Tuning a minibinder against a Bacteroides DUF4248 domain-containing protein

Target sequence, which may be one domain of the DUF4248 protein: MKYVEDYENIPGKEWPVRPYYKRELAEAYAPTISPASALNRLSKWMKLNLELDEALRHTGYKGSQKIFTSLQVELIFRYLGKP

Starting binder, 94 residues: QSYTERFIEFLEEQPPLLLRAIIRAFAEEMEHRESPEYRRALRVMRRLVPQGDMAGLRRFVRRMPAELARRMYRDLAEFARRFRAEEARRRARQ

A model of the two together, with the target as the first chain:
Amino acid sequence: MKYVEDYENIPGKEWPVRPYYKRELAEAYAPTISPASALNRLSKWMKLNLELDEALRHTGYKGSQKIFTSLQVELIFRYLGKP
Amino acid sequence: QSYTERFIEFLEEQPPLLLRAIIRAFAEEMEHRESPEYRRALRVMRRLVPQGDMAGLRRFVRRMPAELARRMYRDLAEFARRFRAEEARRRARQ
């Protein structure tokens, strides 16, 4: 039955490790608040997790960046979990 | 803002991985302290949170009786503060 196969193979809520715009990722974590608030929340999470903060610092992360690199995204997912 | 919406906001304010840890520990602490209705709600949340389905979690909390949502929000917010303080102390000893 086509319906059963579609149910078992639904590729839906995957978050691949790749570059993301910061706004894009922030909105994925916090879709119910304003984009500015979502960005601030993600920034706060990244700073308050000291291991993540240190790891990001070693990648050269700067708060003024608009895009997370794949490496930075991998670290974010590792320490905060995927959206 | 209602207590139900404050509860939802509180849950959404936690990083996903931290929320999973907090909910698991909270459910274990409350296993022997609360009514069957309270514990059933926690078991549902304990299943939903690791799935990463925040929309489903939001819908579930919105279906809770308002008094249950208020009580659980108050208890969980207090528990989460203690949980994070313990985690910070543990990391400081490394």

At the site, binder P15, P16 and L17 lie against a largely nonpolar patch formed by target Y29, W45, L80 and G81. Binder E12 and E13 hydrogen-bond through their backbones to target R41 and W45, respectively, and binder R58 rests on target T32. All structures and binding effects here are computed by a model, not measured. Each design is made from, and compared with, the best so far, called the parent.

1. What does A55V do in helix 4 of the binder? Prediction: binding is stronger. Alanine has no lasting contact with the target, whereas valine reaches target P31, plausibly because its extra methyl groups suit the nonpolar ring. The binder also shifts, so that its R20 hydrogen-bonds to the backbone of target K82 and its R91 forms a salt bridge with target E51. This design becomes the parent.

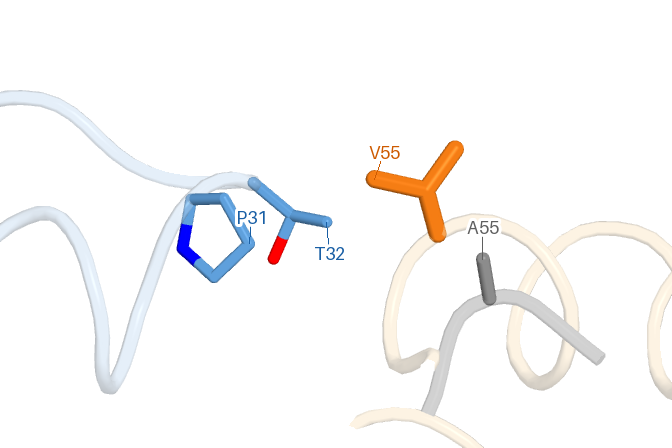
A55V near target P31 and T32, with the old side chain gray, the new one orange and target residues blue. Each close-up shows one of several predicted models, with close polar atoms joined by dashes; the text follows the consensus of the predictions, so the two can differ.

2. How does R58V/E78R, in helices 4 and 5, compare? Prediction: it is a better binder. Valine gives up arginine's hydrogen bond to the backbone of target T32 but still lies against that residue, while binder position 78 stays off the interface. The pose moves, bringing binder P16 against target K82 and letting binder R20 bond to the backbone of target P83. Neither substitution can be credited alone, and both are carried forward.

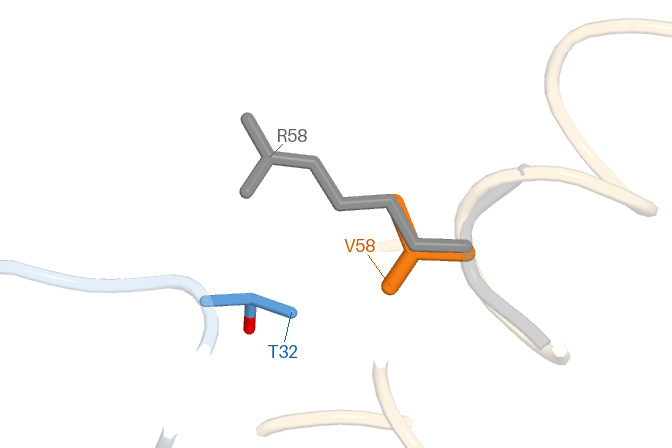
R58V beside target T32, with the old binder laid onto the new pose.

3. What follows from E12W in helix 1? Prediction: binding is much weaker. The parent's E12 hydrogen-bonds to target T32 and, through its backbone, to target R41. With tryptophan, the model cannot place the binder reliably, which suggests that a bulky ring is ill suited to this polar spot.

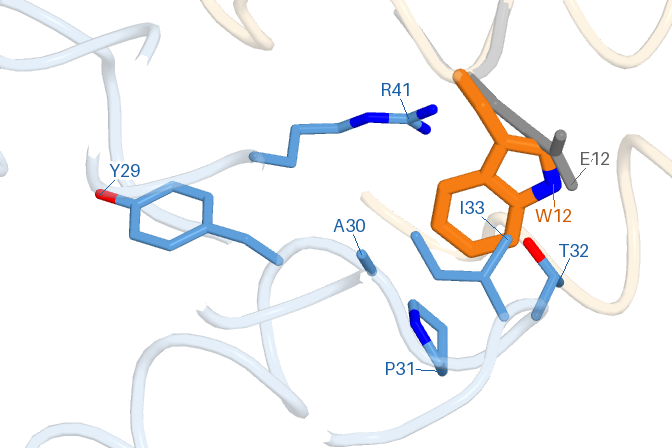
E12W laid onto the parent's pose, near target Y29 to I33 and R41.

4. How does E13W/L17F, in helices 1 and 2, fare? Prediction: it is far less likely to bind. Binder W13 keeps the backbone bond to target W45 and adds packing against target R41 and K44. Binder F17 keeps leucine's contacts with target L80 and also touches G81, but binder P15 loses L80. The larger rings may disturb the existing fit, though their effects cannot be separated here.

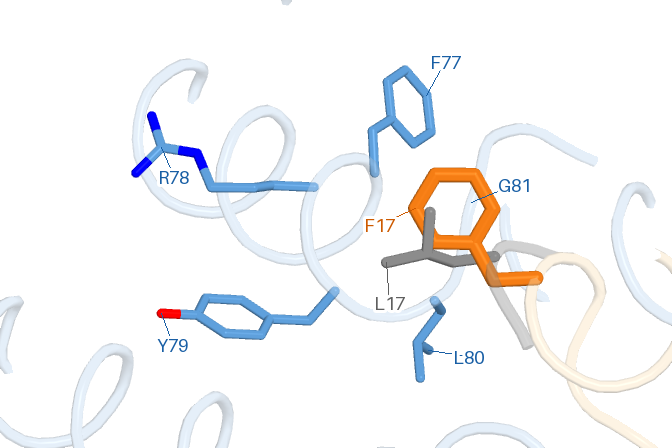
L17F beside target F77 to G81.

5. What about L17F/R40K, in helices 2 and 3? Prediction: binding is reduced. Phenylalanine makes the same backbone bond and packing with target L80 as leucine, and binder position 40 has no sustained contact either way. The contacts do not explain the loss. L17F is suspect after appearing in design 4 too, but neither design isolates it.

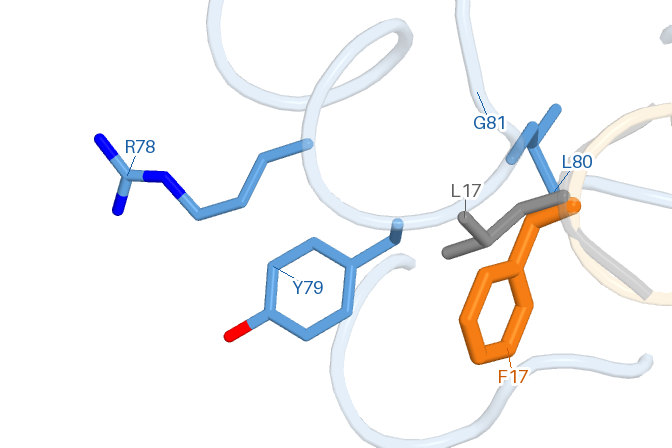
L17F beside target R78 to G81.

6. Does Q14S/F60L, in a loop and helix 4, alter binding? Prediction: binding is essentially unchanged. Binder residue 14 only grazes target W45 before and after, and residue 60 makes no regular contact. Binder P15 loses target L80 and binder P16 loses target K82, with no evident net cost. The parent stays.

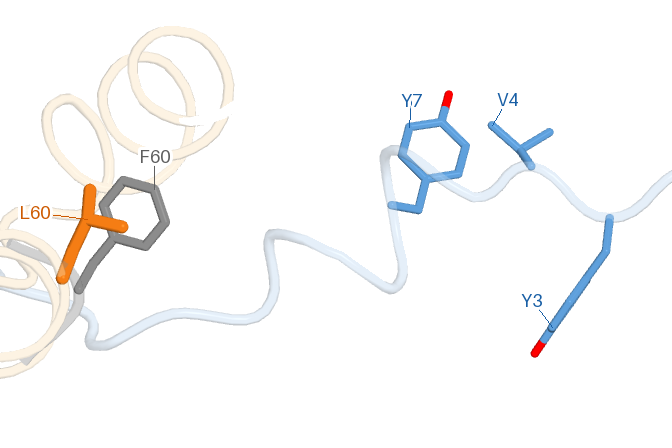
F60L with target Y3, V4 and Y7.

7. What is the effect of G56W/R59V in helix 4? Prediction: this is a poorer binder. Both positions newly engage the target, W56 at Y7 and I10, and V59 at Y7. Binder E12 also gains contacts with target A30 and T32. However, binder R20 loses its bonds to the backbone of target K82 and P83, which may outweigh the added packing.

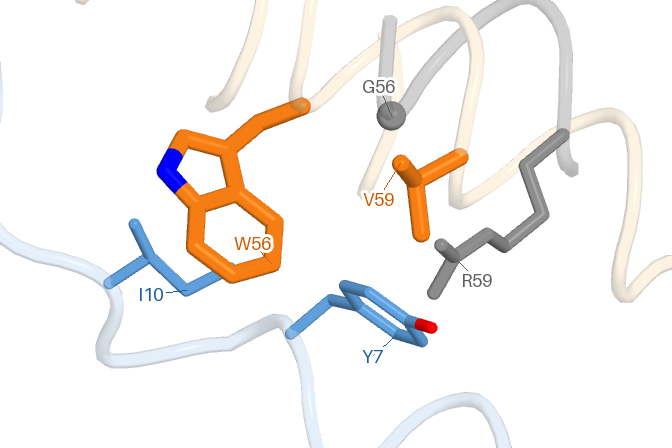
G56W/R59V with target Y7 and I10.

8. Where does V55W/R63L, also in helix 4, stand? Prediction: binding is weaker. Binder W55 covers target T32 as well as P31, and L63 reaches target Y3 and Y7, which arginine does not. As in design 7, binder E12 gains contacts while R20 lets go of the target's C-terminal backbone, and here binder P15 also loses target L80. Added nonpolar bulk along helix 4 may draw the binder away from that end of the site.

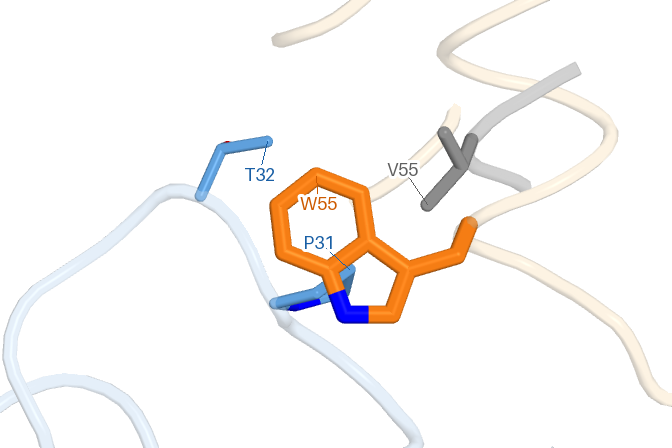
V55W beside target P31 and T32.

9. What happens with G52S/R70E, in a loop and helix 5? Prediction: the design is less likely to bind. Glycine only brushes target P83, whereas serine hydrogen-bonds to the backbone of target K82 and P83. Binder R20 loses its own bond to P83, so serine may partly be replacing an existing interaction. Binder position 70 stays out of contact, but its charge reversal could also contribute.

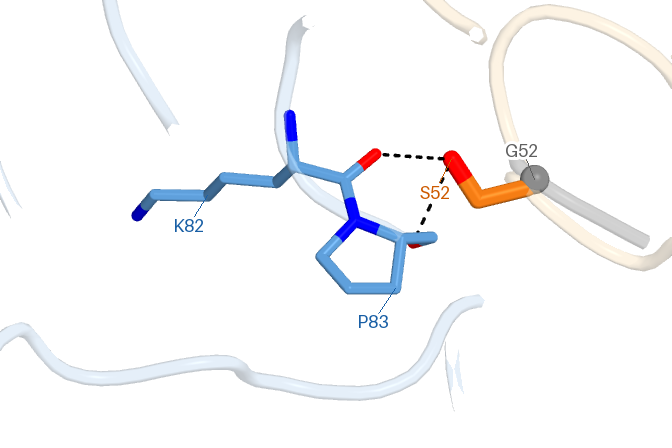
G52S beside target K82 and P83.

10. How does the model judge E12D/R20K, which preserves the charges in helices 1 and 2? Prediction: binding is greatly reduced. Aspartate keeps the bonds to target T32 and R41 and adds a salt bridge with R41. Lysine, lacking arginine's reach and broad hydrogen-bonding head, loses the backbone of target K82 and P83. That points toward R20K, although E12D cannot be cleared.

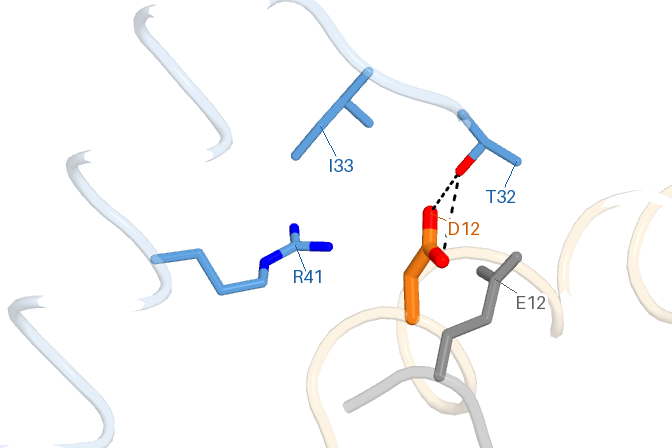
E12D with target T32, I33 and R41.

11. What comes of P15I/P16Y, where a loop enters helix 2? Prediction: it is a far poorer binder. In the parent, P15 sits against target W45 and L80, and P16 against target Y29, W45 and K82. The variant has no dependable modelled placement. Prolines restrain the backbone and stack well on aromatic rings, so both shape and packing may be lost.

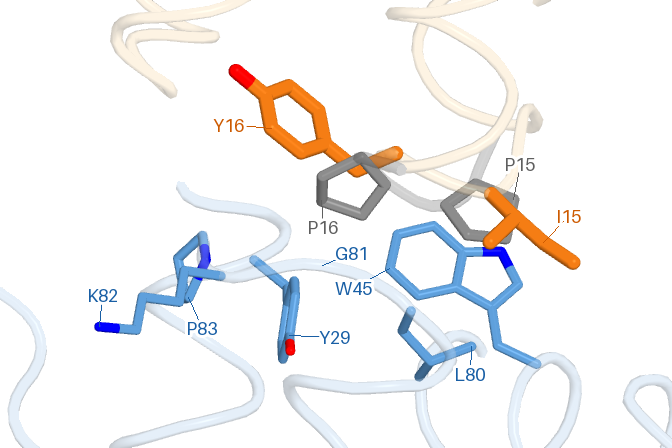
P15I/P16Y laid onto the parent's pose, near target Y29, W45 and L80 to P83.

12. What does L17N do in helix 2? Prediction: binding is about the same. Like leucine, asparagine lies against target L80 and keeps the backbone-to-backbone hydrogen bond with it. That bond needs no particular side chain, which may explain why a polar residue of similar size is tolerated. The parent is retained.

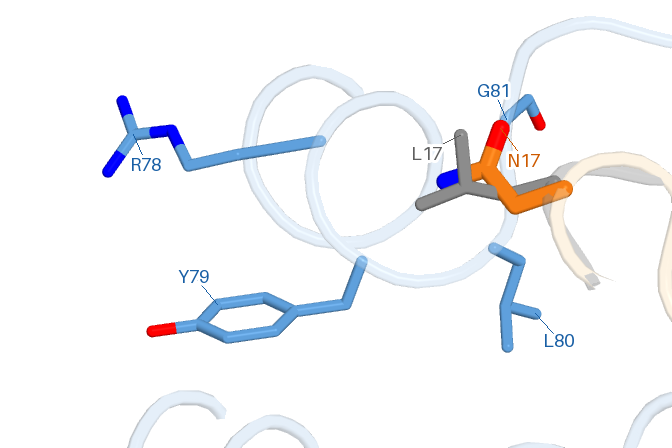
L17N beside target R78 to G81.

13. How does E12R, a charge reversal in helix 1, turn out? Prediction: binding is far weaker. Arginine keeps the hydrogen bonds to target T32 and R41, and binder E9 gains a salt bridge with R41, but binder V58 loses target T32. A long, positive side chain near target R41 may bring repulsion and crowding that the surviving bonds do not reveal.

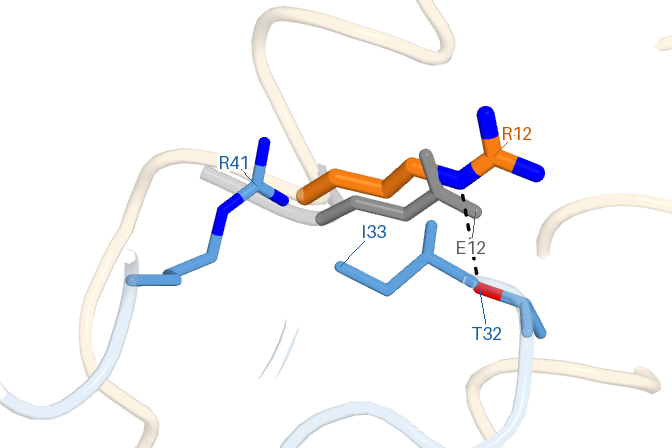
E12R with target T32, I33 and R41.

14. What results from L68V in helix 5? Prediction: binding holds roughly level. Neither leucine nor valine is in lasting contact with the target, consistent with a position that matters little to the interface. The substitution is not kept.

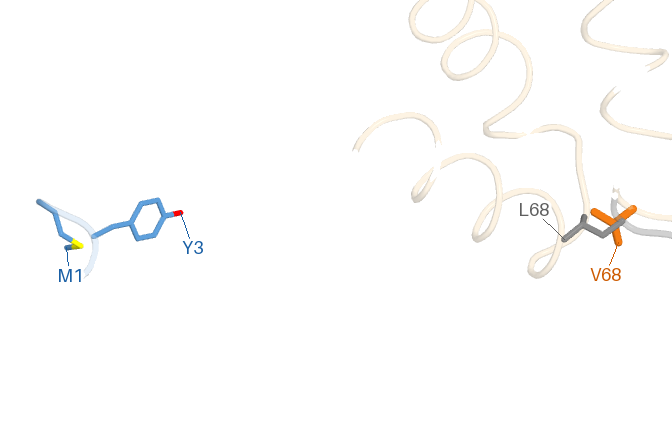
L68V with target M1 and Y3.

15. How does P50F/G52W, in helix 3 and the following loop, compare? Prediction: binding is improved. Where glycine scarcely meets target P83, tryptophan packs against target Y29 and P83 and hydrogen-bonds to the Y29 backbone. Binder Q51 gains a bond to the backbone of target I10, and binder P16 and L17 gain target G81 and Y79, respectively, although binder R20 loses target P83. Binder position 50 stays off the target, but removing its proline may help the loop settle, so the credit belongs to the pair. This design becomes the parent.

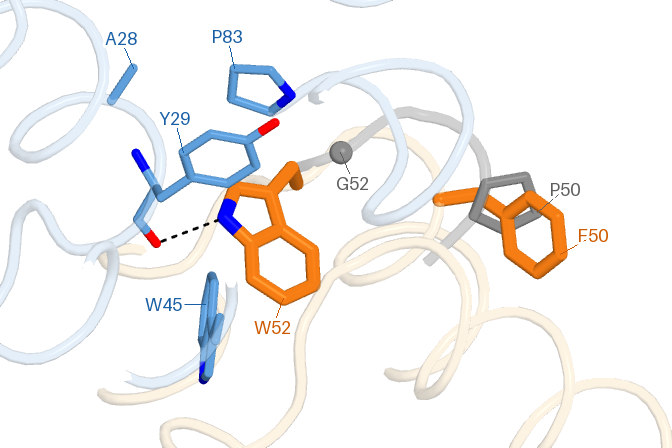
P50F/G52W with target A28, Y29, W45 and P83.

16. What does R20Q/W52L do in helix 2 and that same loop? Prediction: the design is much less likely to bind. Glutamine loses arginine's bond to the backbone of target K82. Leucine touches target K82 and P83 but gives up tryptophan's packing and hydrogen bond with target Y29, and binder P16 loses K82. Either substitution could account for the drop, and the parent stands.

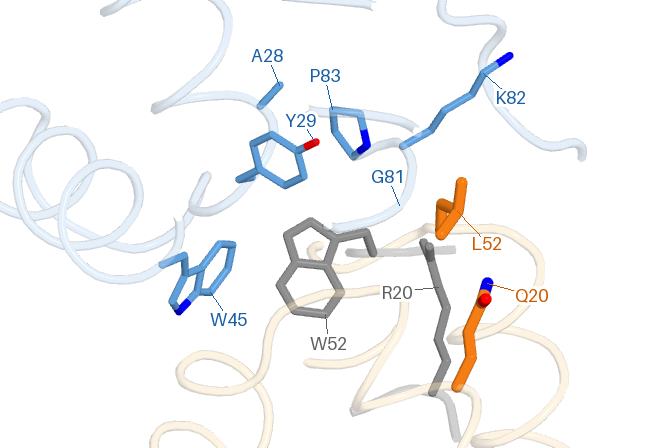
R20Q/W52L with target A28, Y29, W45 and G81 to P83.

The best overall is design 15, which carries P50F/G52W/A55V/R58V/E78R. It is a far better predicted binder than the start, and its interface is modelled with confidence.

Its sequence: QSYTERFIEFLEEQPPLLLRAIIRAFAEEMEHRESPEYRRALRVMRRLVFQWDMVGLVRFVRRMPAELARRMYRDLARFARRFRAEEARRRARQ

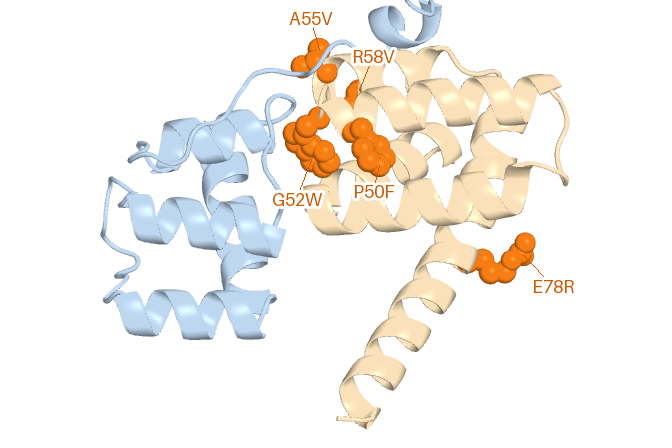
The final complex, with the target pale blue, the binder pale orange and side chains that differ from the start as orange spheres.

What, then, does this target want? The predictions favor keeping binder P15 and P16 against the patch around target Y29, W45 and L80, flanked by backbone hydrogen bonds from binder residues 12, 13 and 17. They favor glutamate at binder position 12, near target T32 and R41, and arginine at position 20 to reach the backbone of target K82. Binder position 17 accepts leucine or asparagine. Compact valines at binder positions 55 and 58 suit target P31 and T32, and tryptophan at 52, together with F50, suits target Y29 and P83. Binder R47, Q51 and M54 complete the modelled interface at target E8, I10 and P31, respectively.

The predictions disfavor tryptophan or arginine at binder position 12. On the less direct evidence of paired substitutions, they also disfavor replacing R20 or the P15 and P16 pair, placing aromatic rings at 13 and 17, using serine or leucine at 52, and adding tryptophan at 55 or 56. Several poorer predicted binders gain contacts, so each new contact is best weighed against those it displaces.